# Mutations in a minibinder against a Pedobacter LytR/AlgR response regulator

The target was a LytR/AlgR family response regulator transcription factor from Pedobacter, possibly a single domain of it.

Target sequence: MEKTTCLLLDESEKDRASLISLLKAIDFVEIVGSTNNFKEGLTLVNELEPNLLFLDVKGDGAAAYKFIEKIKKQPTIVFLTDDDANVKTFSANRLHYLKKPVTAEGLTFLLNSFQQTHQQLADKMKGLLGQLKLEN

Starting sequence of the 89-residue minibinder: MSKFELKAEDLTDEKLLELLKVYIVAQRYGGIEEADEVFDALIKKHGKRVKALLEKELEDLESKKYEPFDPLIVPIIIAIIKQMIEEIQ

Backbone model:
Amino acid sequence: MEKTTCLLLDESEKDRASLISLLKAIDFVEIVGSTNNFKEGLTLVNELEPNLLFLDVKGDGAAAYKFIEKIKKQPTIVFLTDDDANVKTFSANRLHYLKKPVTAEGLTFLLNSFQQTHQQLADKMKGLLGQLKLEN
Amino acid sequence: MSKFELKAEDLTDEKLLELLKVYIVAQRYGGIEEADEVFDALIKKHGKRVKALLEKELEDLESKKYEPFDPLIVPIIIAIIKQMIEEIQ
């Protein structure tokens, strides 16, 4: 099964349940876990090695960024926030994000764009790999 | 369309860094098997140079001596680079 695996890290039980419900409607995604704290989150992300991490960001995000530095194999991170200041910052830095409340339309658009970008990057990587192997 | 041939003497540190940056971008889109294959090929042929370039970049990022990245994306780049260095060792 070639599904995109994801892990959810958000303190809000309500927001986790809402996002889980939305993700279950997307057929190429598999939820491998969810948690409400960074300590369990680090254990799960390192054990499960998800493709995607949905990560809630509170305040200026310092705790979230220190958490990211501890991950052994980096997932693609989708930041979650209800704060317009964070939205502005994420957008300016080309970080992937969803503003709460997460909508089905917003989630689907983001994940479909990942699939398209993934294919384009795979094609580019194949060209690069061919160049490197020519020196055998 | 002919394949492009690269020789060791033609592969500058600037070009090698360019290739590493493509790999870093690929890590932000869910992990791509083709990107891992490219990185594996790079470290097999140029491992010492790849490690040195990545260690320099990591040092610059951690010391905050450069301007091209916003502080919020820097921890993500640091984490990716640390992961890349570990695979060479």

The site included a helical face bearing target Leu121, Met125, Leu128 and Leu132, a largely hydrophobic patch around Tyr65, Ile68 and Phe79, and polar groups at Gln74 and Thr76. All structures were computed, and each effect came from comparing modelled interfaces rather than from measurement. Each candidate was made by mutating the parent sequence, the best binder design up to that point.

## p.Val22Phe and p.Pro71Ile

Binder Val22 lay against target Lys124 and Met125, while Pro71 had no stable contact. Against the parent sequence, predicted binding was stronger, and both mutations were kept. Phe22 additionally reached target Leu121, and Ile71 met Tyr65. Either could have helped by burying more hydrophobic surface.

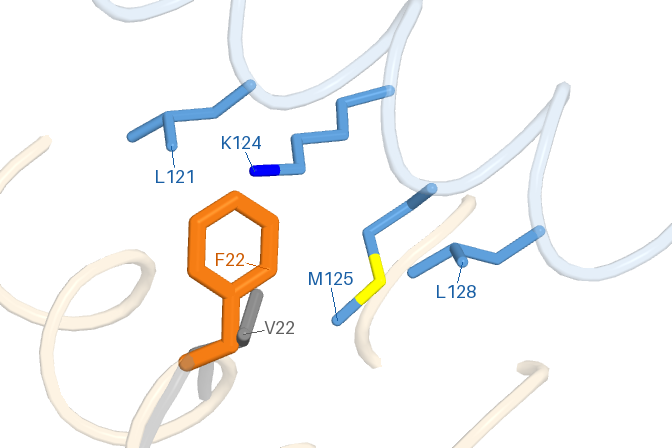
The p.Val22Phe mutation, with the old side chain in gray, the new in orange, and target Leu121, Lys124, Met125 and Leu128 in blue. The close-ups each come from a single predicted structure, whose polar contacts are dashed; some don't hold up in repeat predictions, and the text doesn't count them.

## p.Gln27Asn

Binder Gln27 only grazed target Thr76. Modelled binding deteriorated with the shorter amide, which was discarded. Asn27 brushed target Gln74 and Thr76, and such faint contacts did not explain the decline.

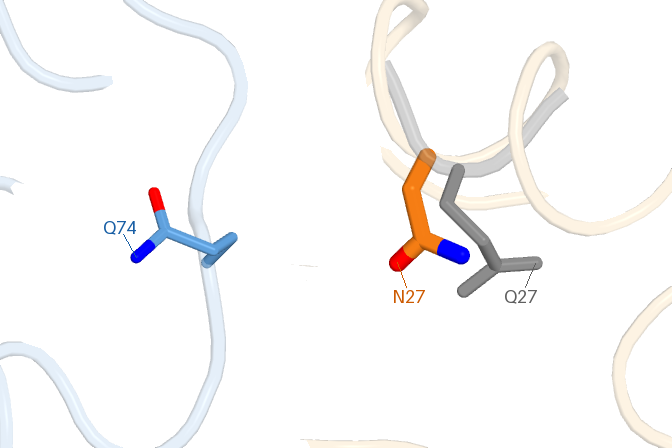
The p.Gln27Asn mutation near target Gln74.

## p.Leu72Phe

Binder Leu72 sat among target Ala64, Tyr65, Phe79 and Phe90. With phenylalanine there, predicted binding improved, and the candidate became the parent sequence. The ring touched target Val57, Gly61, Phe79, Thr89 and Phe90, probably filling this aromatic pocket more completely. Binder Lys65 also gained contact with target Tyr65.

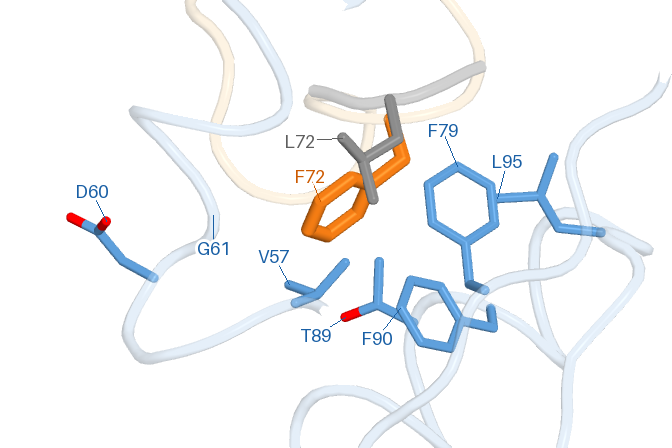
The p.Leu72Phe mutation among target Val57, Gly61, Phe79, Thr89 and Phe90.

## p.Ala8Leu

Binder Ala8, in a loop, made a backbone hydrogen bond to target Glu135. The binding outlook for leucine was likely neutral, and it was not adopted. Leu8 traded that bond for contact with target Leu132, which binder Leu42 lost, suggesting little net gain.

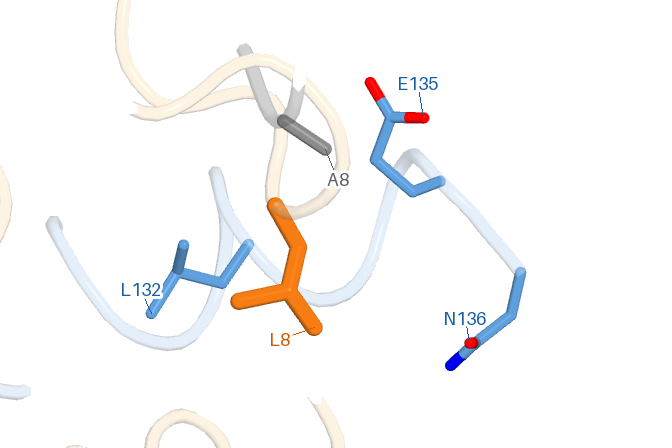
The p.Ala8Leu mutation near target Leu132, Glu135 and Asn136.

## p.Lys65Arg and p.Ile73Tyr

Binder Lys65 touched target Tyr65 and formed a salt bridge with Glu69; binder Ile73 rested on target Asn93 and Leu95. Introducing both mutations decreased predicted affinity, and they were dropped. Tyr73 kept the same neighbours, but Arg65 made no lasting contact. The lost salt bridge may have mattered, although this candidate could not separate the mutations.

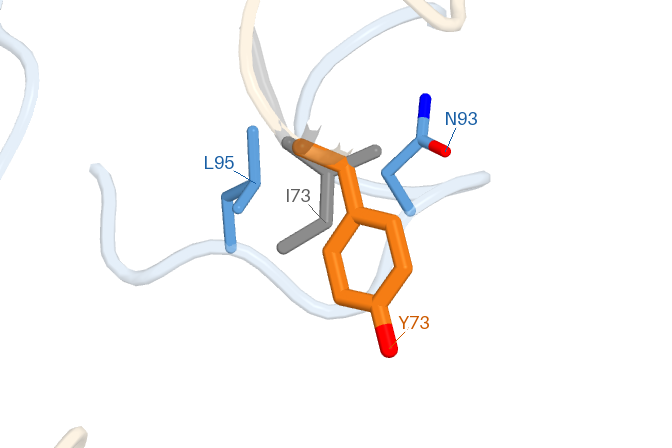
The p.Ile73Tyr mutation beside target Asn93 and Leu95.

## p.Pro75Val and p.Gln83Glu

Binder Pro75 contacted target Tyr65 and Ile68, and Gln83 contacted target Lys73. Compared with the parent sequence, modelled binding was stronger, so both mutations were carried forward. Val75 kept proline's partners, while Glu83 added a hydrogen bond to the backbone of target Gln74. Valine restores a backbone NH to the helix, and a carboxylate suits the nearby target lysines, so either could have contributed. Binder Lys65 no longer engaged the target.

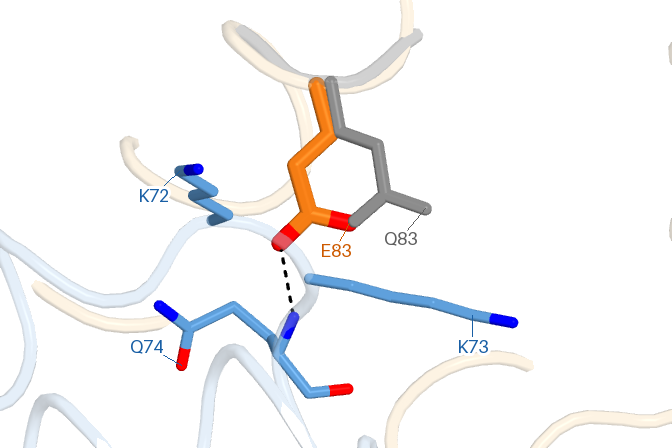
The p.Gln83Glu mutation beside target Lys72, Lys73 and Gln74.

## p.Lys65Arg

Binder Lys65 now had no persistent partner on the target. Predicted binding held steady with arginine, and lysine was retained. Arg65 was equally detached, so the exchange presumably had little to disturb.

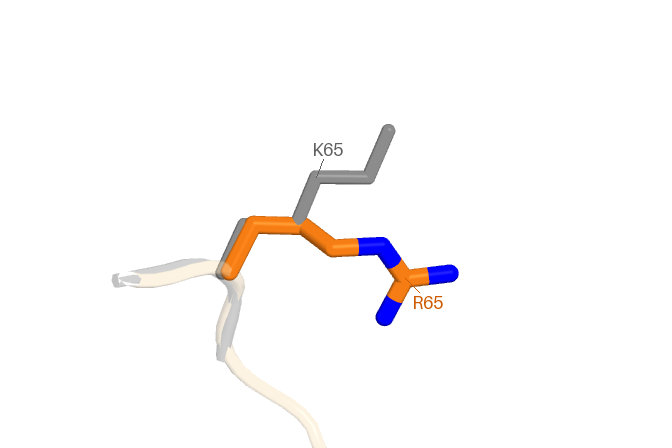
The p.Lys65Arg mutation, with no target residue close enough to draw.

## p.Ile32Asp and p.Phe72Tyr

Binder Ile32 covered target His118, Leu121 and Ala122, while Phe72 occupied the pocket by target Phe79 and Phe90. Modelled binding suffered severely, and the pair was rejected. Asp32 lost Leu121 and merely skimmed the others; Tyr72 remained in the pocket and hydrogen-bonded to the backbone of target Gly61. Both brought polar groups to hydrophobic surfaces, where shedding water was probably costly, but their shares of the loss were unknown.

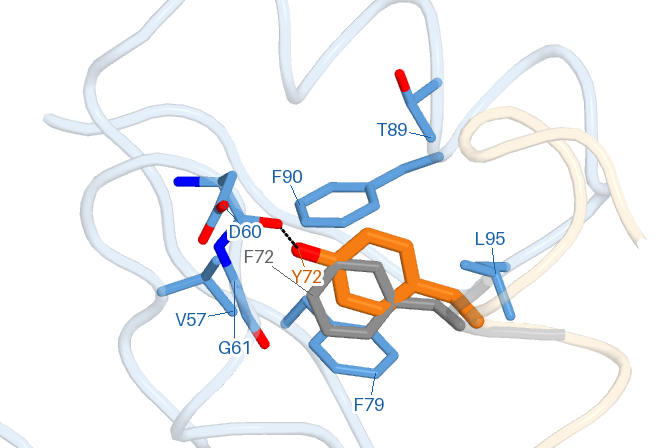
The p.Phe72Tyr mutation among target Gly61, Phe79, Phe90 and Leu95.

## p.Glu37Tyr

Binder Glu37, in the second helix, leaned on target Leu129. The expected effect of tyrosine on binding was neutral, leaving the parent sequence in place. Tyr37 touched the same leucine, suggesting that the ring found little extra surface to cover.

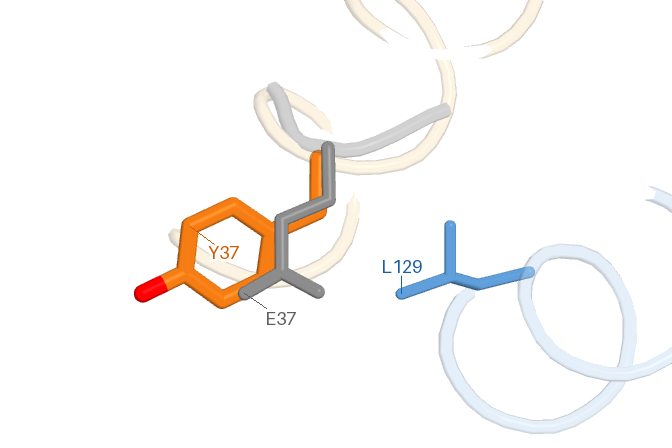
The p.Glu37Tyr mutation beside target Leu129.

## p.Gln27Arg, p.Glu34Arg, p.Glu37Asp and p.Phe69Tyr

Binder Gln27 lightly touched target Thr76, Glu34 met Met125 and Lys126, and Glu37 met Leu129. Binder Phe69 contacted target Thr89 and Ala92, with a backbone hydrogen bond to Asn93. Together, the mutations lowered predicted affinity, and none was kept.

Arg27 left the interface, Asp37 retained target Leu129, and Tyr69 lost target Ala92. Arg34 gave up its contacts and approached the like-charged target Lys133. Repulsion was one plausible cause among these simultaneous changes.

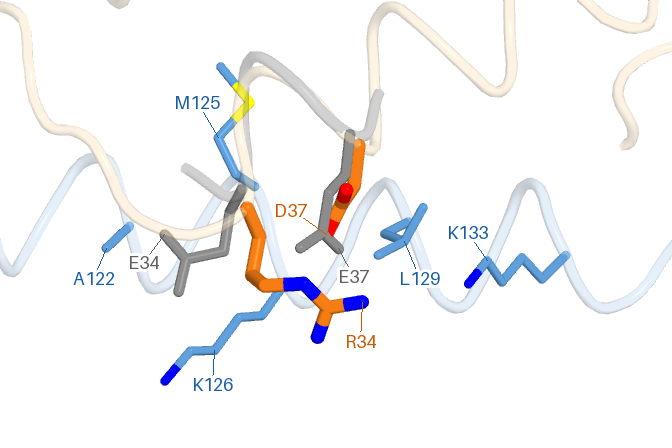
The p.Glu34Arg and p.Glu37Asp mutations near target Met125, Lys126, Leu129 and Lys133.

## p.Phe72Leu and p.Val75Pro

Binder Phe72 touched target Gly61, Ala64, Tyr65, Phe79 and Phe90, and Val75 touched Tyr65 and Ile68. Relative to the parent sequence, these reversions were predicted to bind far more weakly, and were discarded. Leu72 lost target Gly61, Pro75 lost target Ile68, and binder Phe69 lost its hydrogen bond to target Asn93. A looser fit seemed likely, consistent with the earlier gain from phenylalanine alone.

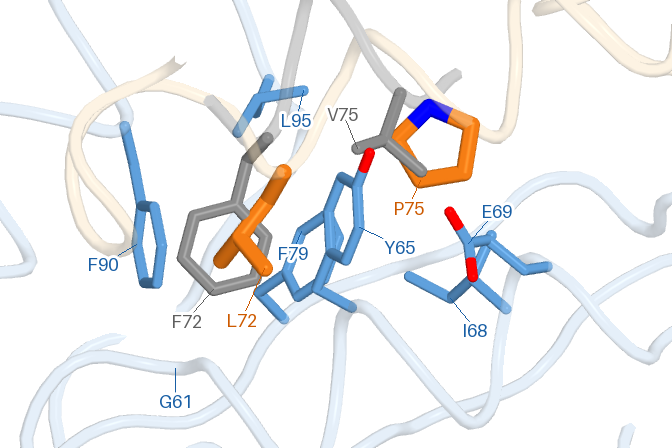
The p.Phe72Leu and p.Val75Pro mutations near target Gly61, Tyr65, Ile68, Phe79 and Phe90.

## p.Val75Arg and p.Glu83Thr

Binder Val75 rested on target Tyr65 and Ile68; Glu83 lay along target Lys73 and Gln74, bonding to the latter's backbone. Computed binding deteriorated sharply, and the parent sequence stood. Arg75 formed a salt bridge with target Glu69 but lost Ile68, while Thr83 exchanged its contacts for a hydrogen bond to the backbone of target Lys72. The new polar interactions apparently could not repay the combined losses.

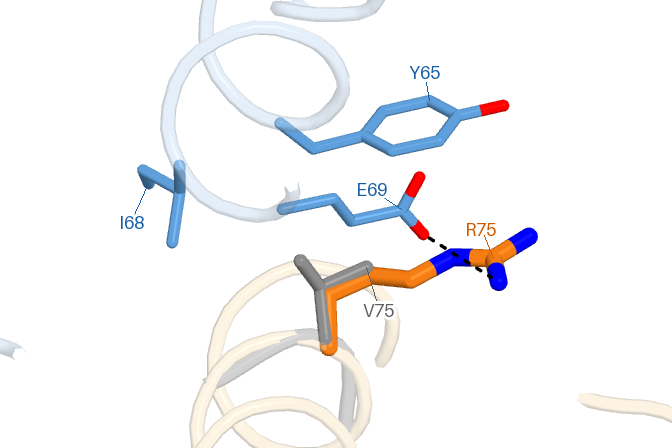
The p.Val75Arg mutation beside target Tyr65, Ile68 and Glu69.

## p.Ile32Val, p.Ala41Leu, p.Ala79Asn and p.Ile80Leu

Binder Ile32 contacted target His118, Leu121 and Ala122, Ala41 scarcely reached Leu132, and Ala79 and Ile80 both touched Gln74. With this set, predicted binding improved, and all four entered the parent sequence.

Val32 and Leu80 preserved their contacts, and Leu41 settled against target Leu132. Asn79 hydrogen-bonded to target Gln74 and the backbone of Ile68. The added hydrophobic contact and the well-placed amide were plausible contributors, though neither was tested alone.

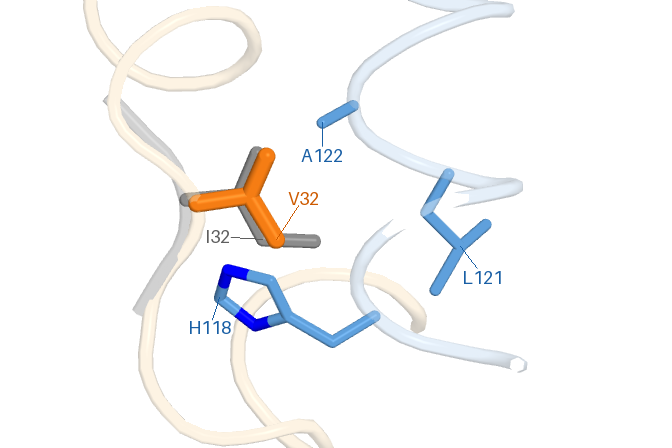
The p.Ile32Val mutation beside target His118, Leu121 and Ala122.

## p.Val25Lys

Binder Val25, in the first helix, lay against target Leu121. The outlook for binding with lysine was likely neutral, and valine stayed. Lys25 made only glancing contact with that leucine, suggesting that this position contributed modestly.

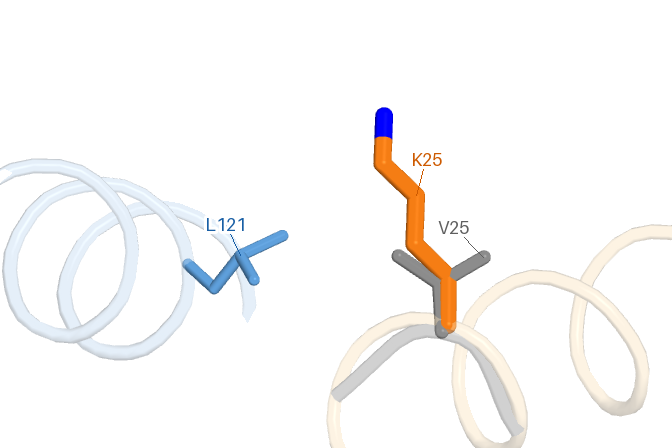
The p.Val25Lys mutation near target Leu121.

## p.Lys3Phe and p.Ile73Tyr

Binder Lys3 had no regular contact, while Ile73 touched target Asn93 and Leu95. Introducing the aromatic pair left predicted affinity essentially unchanged, and neither was adopted. Phe3 reached target Gln131, and Tyr73 again kept isoleucine's neighbours. This tolerance hinted that the earlier decline involving Tyr73 owed more to the loss of Lys65 contacts, although the parent sequence differed.

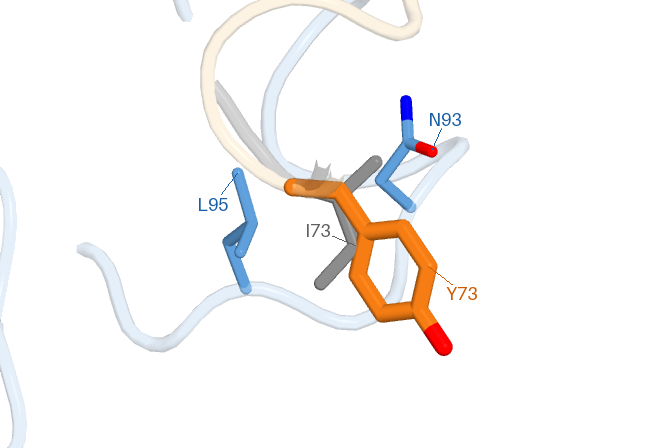
The p.Ile73Tyr mutation next to target Asn93 and Leu95.

## p.Val25Tyr and p.Arg28Tyr

Binder Val25 touched target Leu121. Arg28 hydrogen-bonded through its backbone to target Thr76 and His96, and also bonded to the backbone of Arg94. Set against the parent sequence, modelled binding was weaker, and both mutations were dropped.

Tyr25 kept its contact, but Tyr28 touched target His96 without bonding to it. Binder Gln27, Tyr29 and Gly30 also lost backbone hydrogen bonds, although Gly31 gained one. The rings may have displaced the loop following the first helix.

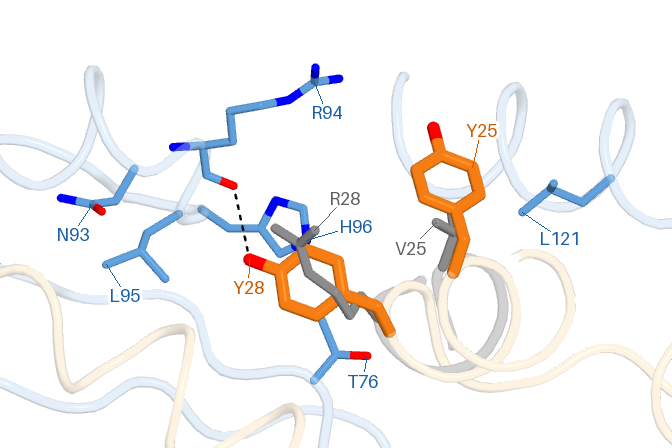
The p.Val25Tyr and p.Arg28Tyr mutations near target Thr76, Arg94, His96 and Leu121.

## p.Lys65Arg

Binder Lys65 still lacked a stable contact in the current parent sequence. Computed binding held steady, and the mutation was not retained. Arg65 likewise found no partner, presumably leaving the interface undisturbed.

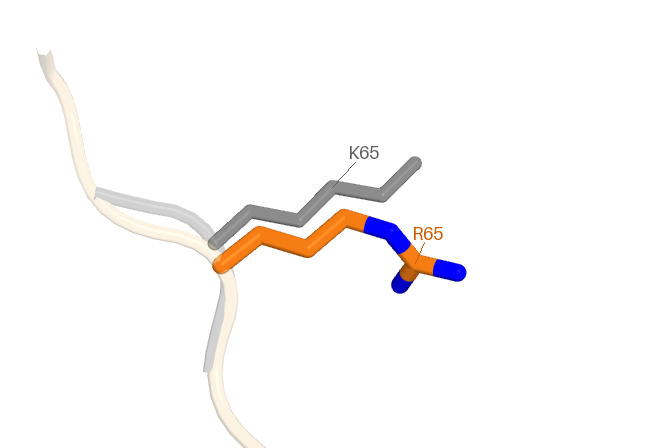
The p.Lys65Arg mutation, with no target residue within drawing distance.

## p.Leu19Ile

Binder Leu19, in the first helix, met target Leu128. With isoleucine, predicted binding was about the same, so leucine remained. Ile19 preserved the contact, suggesting that either branched hydrophobic side chain suited it.

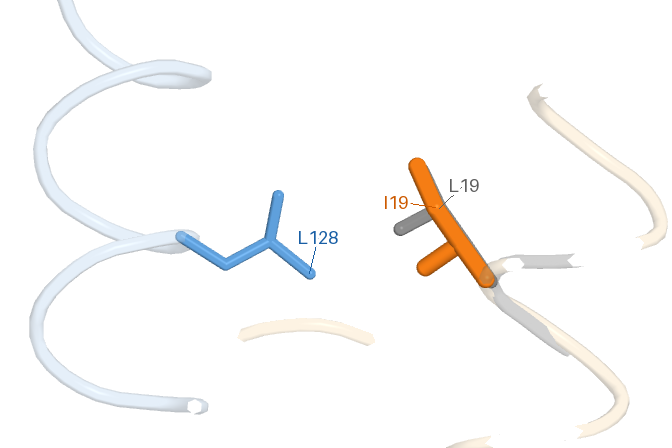
The p.Leu19Ile mutation beside target Leu128.

## The resulting design and the target's preferences

The best design carried p.Val22Phe, p.Ile32Val, p.Ala41Leu, p.Pro71Ile, p.Leu72Phe, p.Pro75Val, p.Ala79Asn, p.Ile80Leu and p.Gln83Glu. It was predicted to bind far better than the starting design, with a confidently modelled interface.

Final sequence: MSKFELKAEDLTDEKLLELLKFYIVAQRYGGVEEADEVFDLLIKKHGKRVKALLEKELEDLESKKYEPFDIFIVVIIINLIKEMIEEIQ

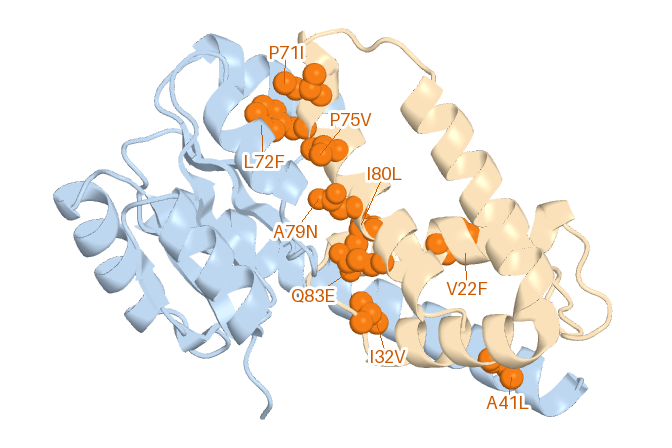
The final complex, with the target in pale blue, the binder in pale orange and the mutated side chains as orange spheres.

The predictions favored hydrophobic coverage of two target regions. In the pocket by target Phe79 and Phe90, binder Phe72 was the only improvement isolated by a single mutation, and Ile71 and Val75 covered the adjacent target Tyr65. Along the target helix from Leu121 to Leu132, the favored design placed Phe22, Val32 and Leu41 alongside the original Leu19, Tyr29 and Val38.

Between these regions, the models favored hydrogen bonding, with an amide at binder position 79, glutamate at 83, and an undisturbed backbone from Gln27 to Gly30. Binder positions 8, 19, 25 and 37 each tolerated a substitution, as did 65 once disengaged.

The predictions disfavored asparagine at binder position 27 and, with less certainty because they were tested only in combination, charged residues at 32 or 75, tyrosine at 28 or 72, threonine at 83, and arginine at 34 near the target's lysines.